Design review of a minibinder for bacterial pyridoxine/pyridoxamine 5'-phosphate oxidase

Target oxidase sequence: MTTSTDRGQQIQKLRELIADISCGMLTTIDQNGRLHSCPMYKSGDINSEGAIWFFTSANTQKADDIKRNQQVNVSFTSPDKQRYVSVSGTAELVKDRNKMQEQWQPELQTWLPKGLDEPDLVLLKVNIHKVDYWDSPSSIHPQTIGVNSR

Starting 94-residue minibinder: DLLREGERRAIASIPSLELREDLFVAAVGVEEAARAGPLGAAEVRAFADHLIETLAEHPQYAPYFVDHMVRVIADQPDAPELERRLREVERRSR

This is the structural model for those sequences.
Amino acid sequence: MTTSTDRGQQIQKLRELIADISCGMLTTIDQNGRLHSCPMYKSGDINSEGAIWFFTSANTQKADDIKRNQQVNVSFTSPDKQRYVSVSGTAELVKDRNKMQEQWQPELQTWLPKGLDEPDLVLLKVNIHKVDYWDSPSSIHPQTIGVNSR
Amino acid sequence: DLLREGERRAIASIPSLELREDLFVAAVGVEEAARAGPLGAAEVRAFADHLIETLAEHPQYAPYFVDHMVRVIADQPDAPELERRLREVERRSR
């Protein structure tokens, strides 16, 4: 039932929902099959690909976890707006200079003083499969965005 | 500009990319969540717990964050407990 126009509007809605949220929580599956969460700083813009991007280190537990099992969730919250966003999808590490240049933001200089030349730097790409969100005090049921993009 | 100059310089000086990311995201998370005032209390607690745990493992960096973070969280419900924990880690930095 979803048309390509509807999908584009859904991606734009997600972008608007998280545009002013800098940090999210990434949940991965650890080596024991348990869930583990860590904070992530959002990089770049959600554009036509329907993916969320994070700069991170390849030498981290979250990187090891997604190599073992790519299933992830990312949550974003804006508590003063009573907005909660849950993104389910698959993660992969991307070490591509062009993608890194596309995703670069000046604010990242604080922890990446060598820019894209930082050793161990990678992108963590979350391919979005499903988004649930609550953005109104009057709504007890989530709104769902289905993004199946490859 | 995110964070204070002292925090930014401390983060930039850290050799470990993982540690720089952990401190940056936790501190920014506290700042951003605290702007919601009491409504942000759960998020402030989550990011501050992460920051304190990270600083406890690397107490040499605590002096660059503690005074600012204590001020940022001052209006939060958990401020007395979080301040106590931040000051304890700072004391261990000696």

The binder's second helix ran across the site, meeting the target's aromatic Tyr41 and Trp111, the polar Thr56 and Ser57, and the strand residues Pro39 and Met40. Its first helix lay against target Thr110 and Pro113, while its third reached target Cys23, Pro39 and Pro79. All structures and changes in binding described here were predicted, not measured.

The first step combined F24K, A36Y, F47M and H50V, and was predicted to impair binding severely. Binder Phe24 had rested against target Tyr41, Thr110 and Trp111, and binder Phe47 and His50 against target Pro39. The mutant could not be placed reliably. A charged lysine among aromatic rings was a plausible liability, though no mutation was isolated. The starting sequence remained the working design.

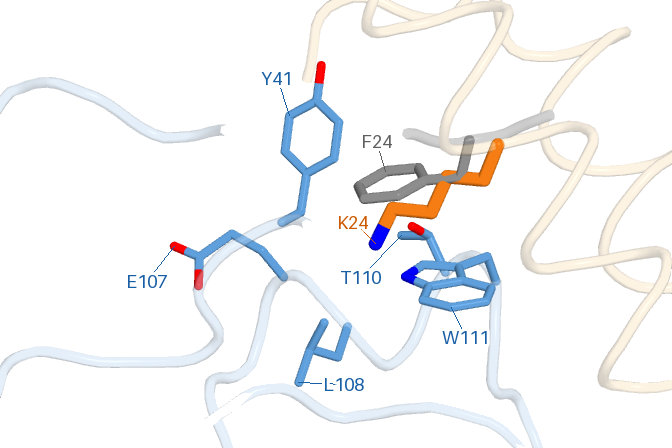
F24K beside target Tyr41, Thr110 and Trp111, with the old side chain gray, the new one orange and target residues blue. Only one of the repeated predictions is pictured each time, with dashes for its possible hydrogen bonds; only those that persist from model to model count as bonds in the text.

A12L and E21Q together gave a predicted gain. In the binder's first helix, Leu12 reached target Thr110 as well as Pro113. In the second, Gln21 gave up glutamate's salt bridge to target Lys62, kept the hydrogen bond to Thr56 and added one to the Phe55 backbone. An amide can donate a hydrogen bond where a carboxylate cannot, which may have helped. Both mutations were carried forward.

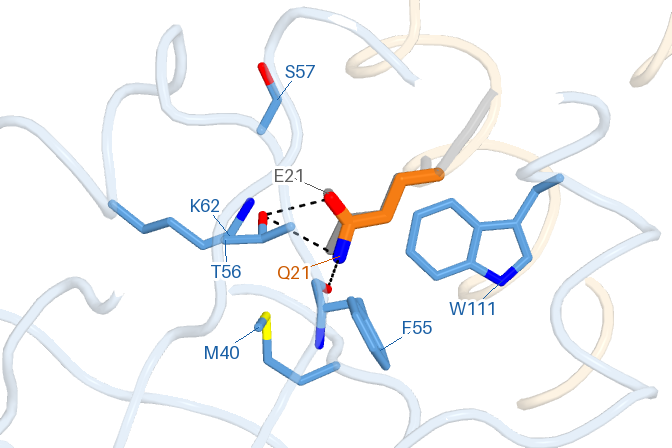
E21Q with target Phe55, Thr56, Lys62 and Trp111.

With L12S, F24W, V25L and L39I, the design was expected to be a much weaker binder, and it was dropped. Binder Trp24 extended its contacts to target Glu107 and Leu108, and Leu25 kept valine's partners. However, binder Ser12 only grazed the target, and Leu2 lost target Tyr41 and Glu107. The larger side chains may have crowded the area around Tyr41.

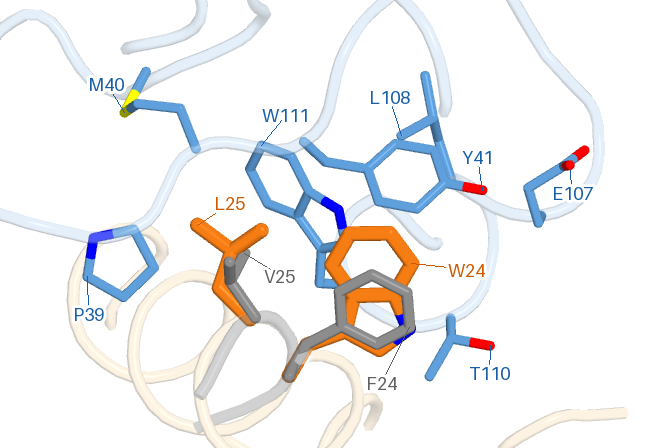
F24W and V25L against target Pro39, Tyr41, Glu107 and Trp111.

A46T alone outperformed the working design in silico and was adopted. Ala46, in the binder's third helix, had made no lasting contact, whereas threonine reached target Met25. Binder Phe47 lost its own contact with Met25, and Leu17 its contact with target Asp120, but the new packing apparently outweighed both.

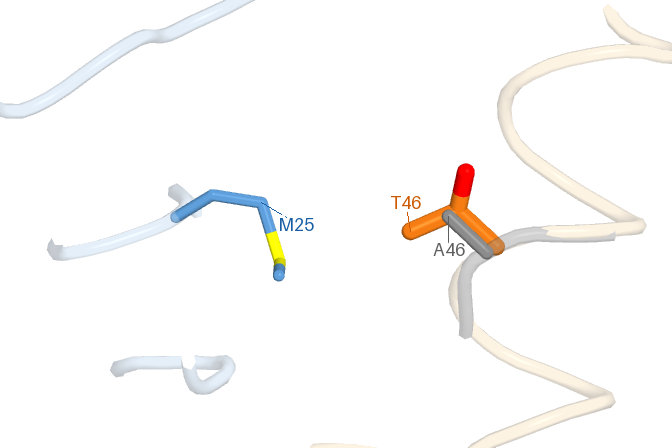
A46T next to target Met25.

The pair L12A and E32Q left predicted binding about the same and was not kept. Binder Ala12 touched target Pro113 but no longer Thr110, which binder Ile11 picked up. In the second helix, Gln32 bonded to the backbone of target Ser22, replacing glutamate's hydrogen bond to that residue. Leucine at position 12 thus seemed dispensable, at least alongside Gln32.

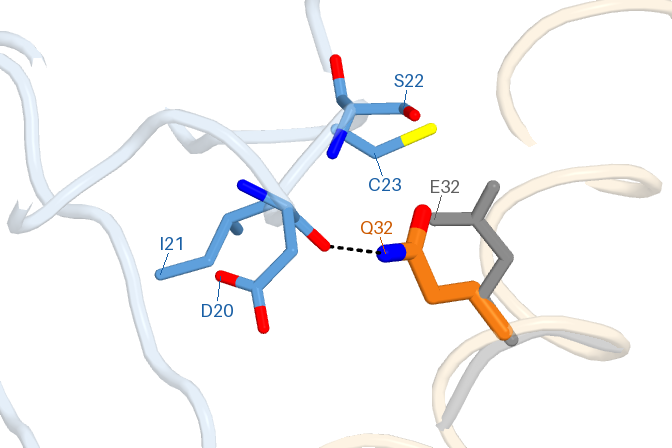
E32Q near target Ser22 and Cys23.

F24I, V25Y, E32H and L39N made the design far less likely to bind, by the model, and were discarded. No dependable complex emerged to show new contacts. Possible causes included removing the binder's ring from between target Tyr41 and Trp111, and forcing tyrosine into the space where binder Val25 had met target Cys23 and the Pro39 to Tyr41 strand.

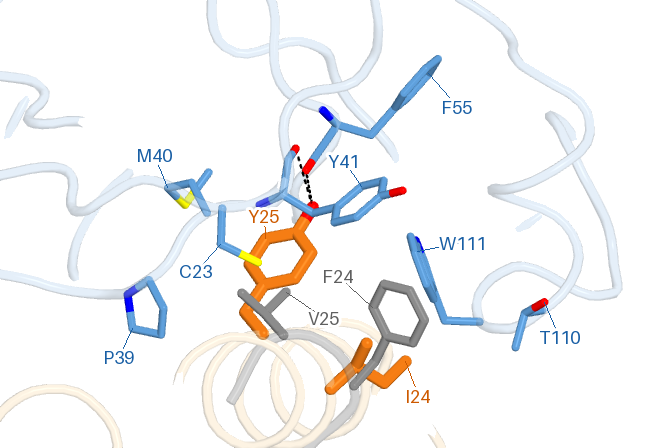
V25Y and F24I with target Pro39, Met40, Tyr41 and Trp111.

The next step, L17F, Q21L, V25I and F47Y, brought a predicted loss and was set aside. Binder Phe17 gained target Leu112, Glu118 and Asp120 but left Trp111. Binder Ile25 lost target Cys23, while Tyr47 added target Met25. At binder position 21, leucine could not make glutamine's hydrogen bonds to target Phe55 and Thr56, and added packing elsewhere may have been poor compensation.

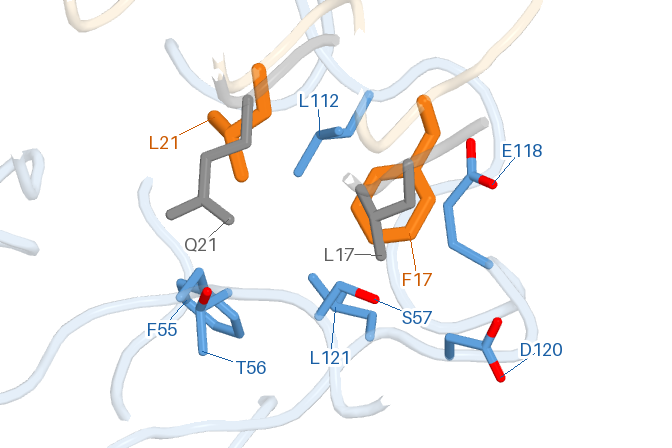
L17F and Q21L among target Phe55, Thr56, Ser57, Leu112 and Leu121.

A variant carrying R8L, Q21M, F24H and E32L underperformed badly in silico and went no further. Its position on the target was uncertain. The mutations removed the binder groups that had hydrogen-bonded to target Phe55, Thr56 and Ser22, replaced the arginine lying on Thr110, and put a smaller, more polar ring beside Trp111. Any of these could have contributed.

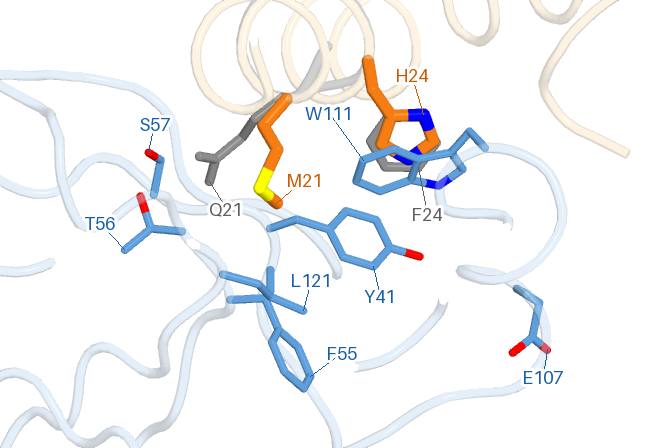
Q21M and F24H with target Tyr41, Phe55, Thr56 and Trp111.

L39R made no appreciable difference to predicted binding. Leu39, in the binder's third helix, had only brushed target Pro79 and Asp80, and arginine formed a hydrogen bond to the Asp80 backbone. A bond at the edge of a site competes with water, which may explain the lack of benefit. Leucine stayed.

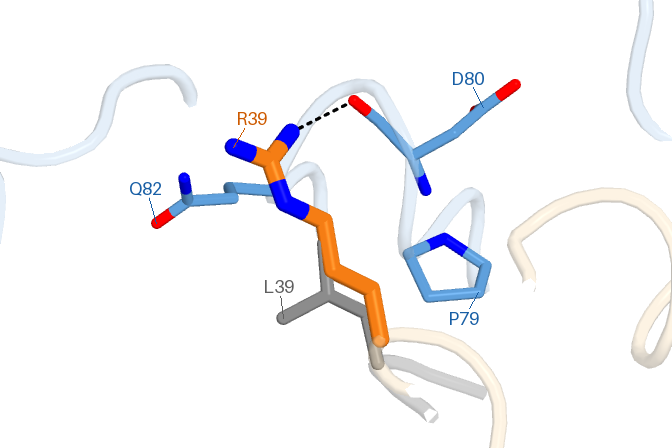
L39R beside target Pro79, Asp80 and Gln82.

A large predicted loss followed G29E, E32R, A36R and G40S, so none was retained. The model gave no trustworthy arrangement of the two chains. Binder Gly29 and Gly40 had sat just within reach of target Cys23 and Pro79, respectively, perhaps with little room for side chains. The arginines also brought bulk and positive charge to positions facing target Ser22 and Asp80.

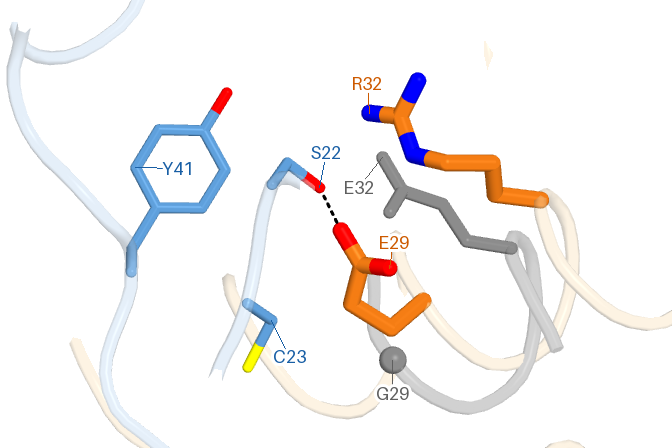
E32R and G29E near target Ser22, Cys23 and Tyr41.

L12A, V25A, E32Q and A41G were predicted to improve binding, and all entered the working design. Binder Ala25 kept target Pro39 and Met40 but released Cys23 and Tyr41. Binder Val28 now met that tyrosine, and Gln32 bonded to the backbones of target Ser22 and Cys23. Binder Ala12 made only glancing contact, and position 41 had no steady contact before or after. Since L12A with E32Q had been neutral, the smaller residue at 25 plausibly let the helix settle, although A41G could not be excluded.

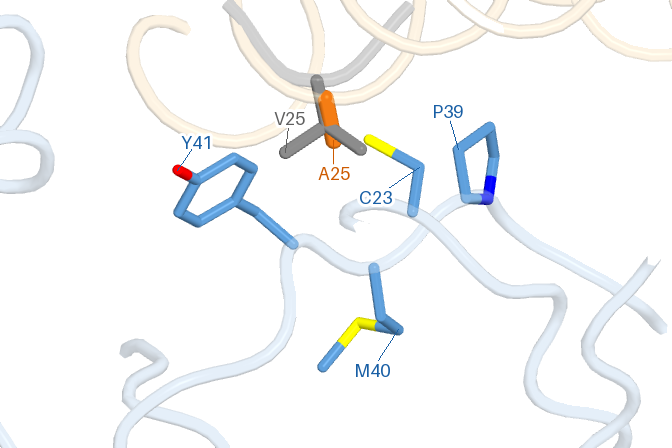
V25A against target Cys23, Pro39, Met40 and Tyr41.

A12N performed on a par with the working design in silico and was not taken up. Binder Asn12 rested on target Pro113, which alanine had scarcely reached. This again suggested that packing from position 12 mattered little.

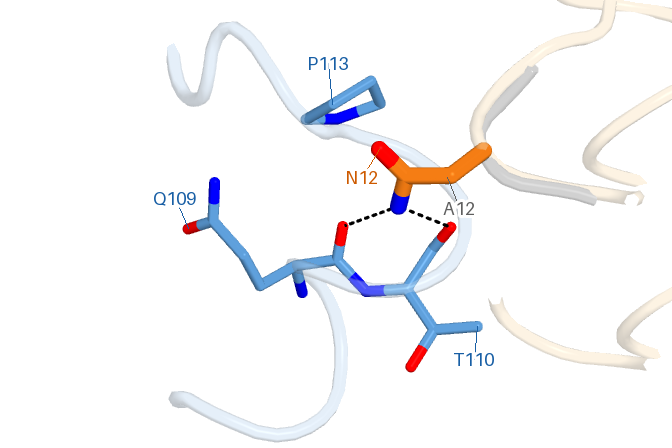
A12N with target Gln109, Thr110 and Pro113.

The A36V mutant was expected to be a weaker binder, so alanine remained. Both side chains lay against target Asp80 from the binder's second helix, and the contacts did not explain the difference. Valine's lower helix propensity, or its greater nonpolar bulk beside a carboxylate, might have been responsible.

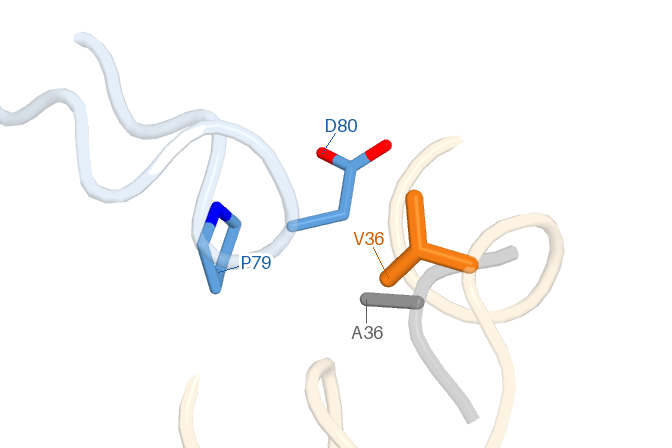
A36V beside target Pro79 and Asp80.

By the model, R20Y, F24W, A26V and F47H left the design much less likely to bind, and they were rejected. No bound structure could be assigned with confidence. Tyrosine could not reproduce binder Arg20's salt bridge to target Glu118, and His47 offered a more polar face to target Cys23, Met25 and Pro39. Tryptophan at binder position 24 again accompanied a loss without being tested alone.

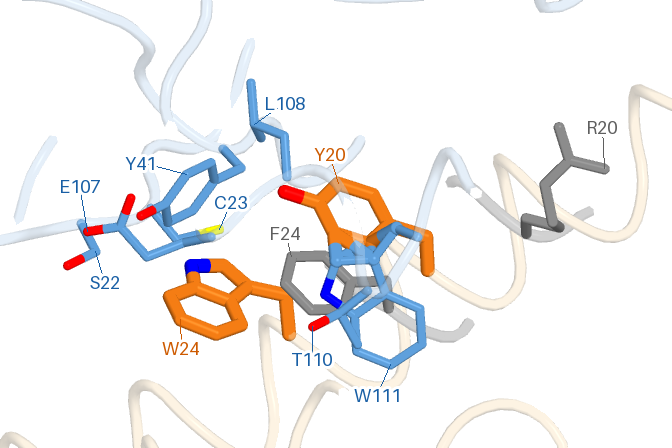
F24W and R20Y with target Tyr41, Glu107, Thr110 and Trp111.

L2H, F24Y, A26F and F47A were predicted to impair binding sharply and were not carried forward. Binder Tyr24 kept phenylalanine's partners and Phe26 leaned on target Pro39, but binder His2 and Ala47 lost their hold on the target. Binder Val28 also left target Tyr41, and Gln32 lost its bond to target Cys23. Removing hydrophobic support at two separate places probably loosened the interface.

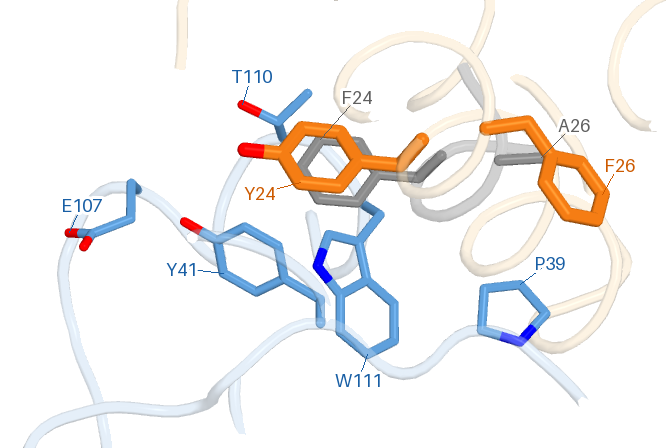
F24Y and A26F against target Pro39, Tyr41, Thr110 and Trp111.

R20N by itself caused a large predicted loss, and arginine was kept. Binder Asn20 preserved the packing and backbone hydrogen bond with target Trp111, but lost the Pro113 contact and the Glu118 salt bridge. Binder Leu2 also slipped off target Tyr41. Arginine's reach and charge therefore seemed to supply something the hydrogen bond alone could not.

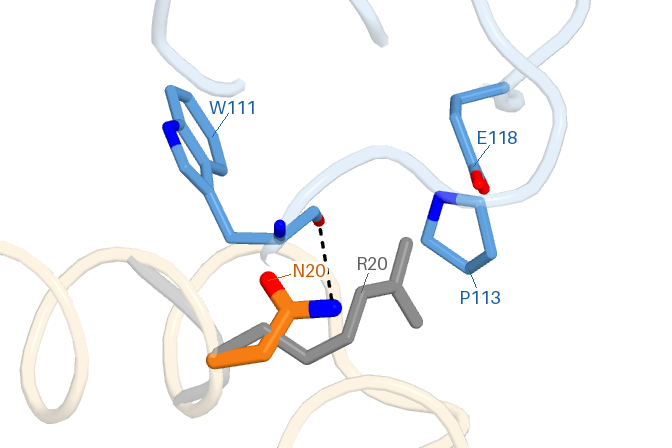
R20N with target Trp111, Pro113 and Glu118.

The best design overall carried E21Q, V25A, E32Q, A41G and A46T. It had a confidently modelled interface and was expected to be a much stronger binder than the starting design.

Final sequence: DLLREGERRAIASIPSLELRQDLFAAAVGVEQAARAGPLGGAEVRTFADHLIETLAEHPQYAPYFVDHMVRVIADQPDAPELERRLREVERRSR

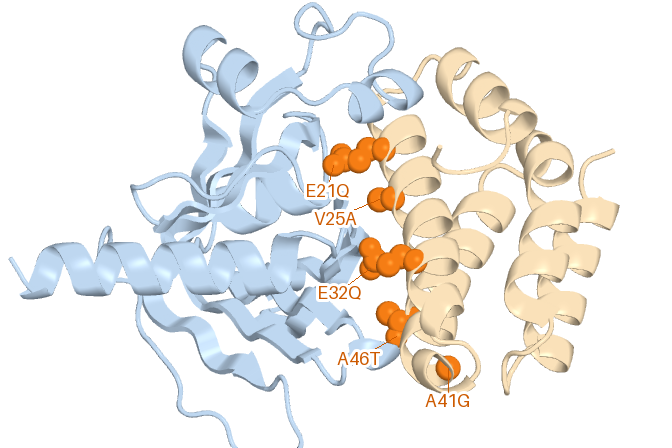
The final complex, with the target pale blue, the binder pale orange and side chains that differ from the start as orange spheres.

The predictions favored an interface carried by the binder's second helix. The clearest evidence was for a long, positive side chain at position 20, reaching target Glu118. Glutamines at binder positions 21 and 32 bonded to the target backbone at Phe55 and at Ser22 and Cys23, Phe24 lay against target Tyr41 and Trp111, and a small Ala25 faced target Pro39 and Met40. Support for those choices came only from combined mutations. In the third helix, Thr46 against target Met25 gave a predicted gain on its own, while Phe47 covered target Cys23, Met25 and Pro39.

The predictions disfavored replacing binder Arg20 with a short neutral residue or Ala36 with valine. Every combination that replaced Phe24 or Phe47, enlarged residue 25 or made residue 21 nonpolar also underperformed in silico. Extra contacts from binder Asn12 or Arg39 brought no predicted benefit.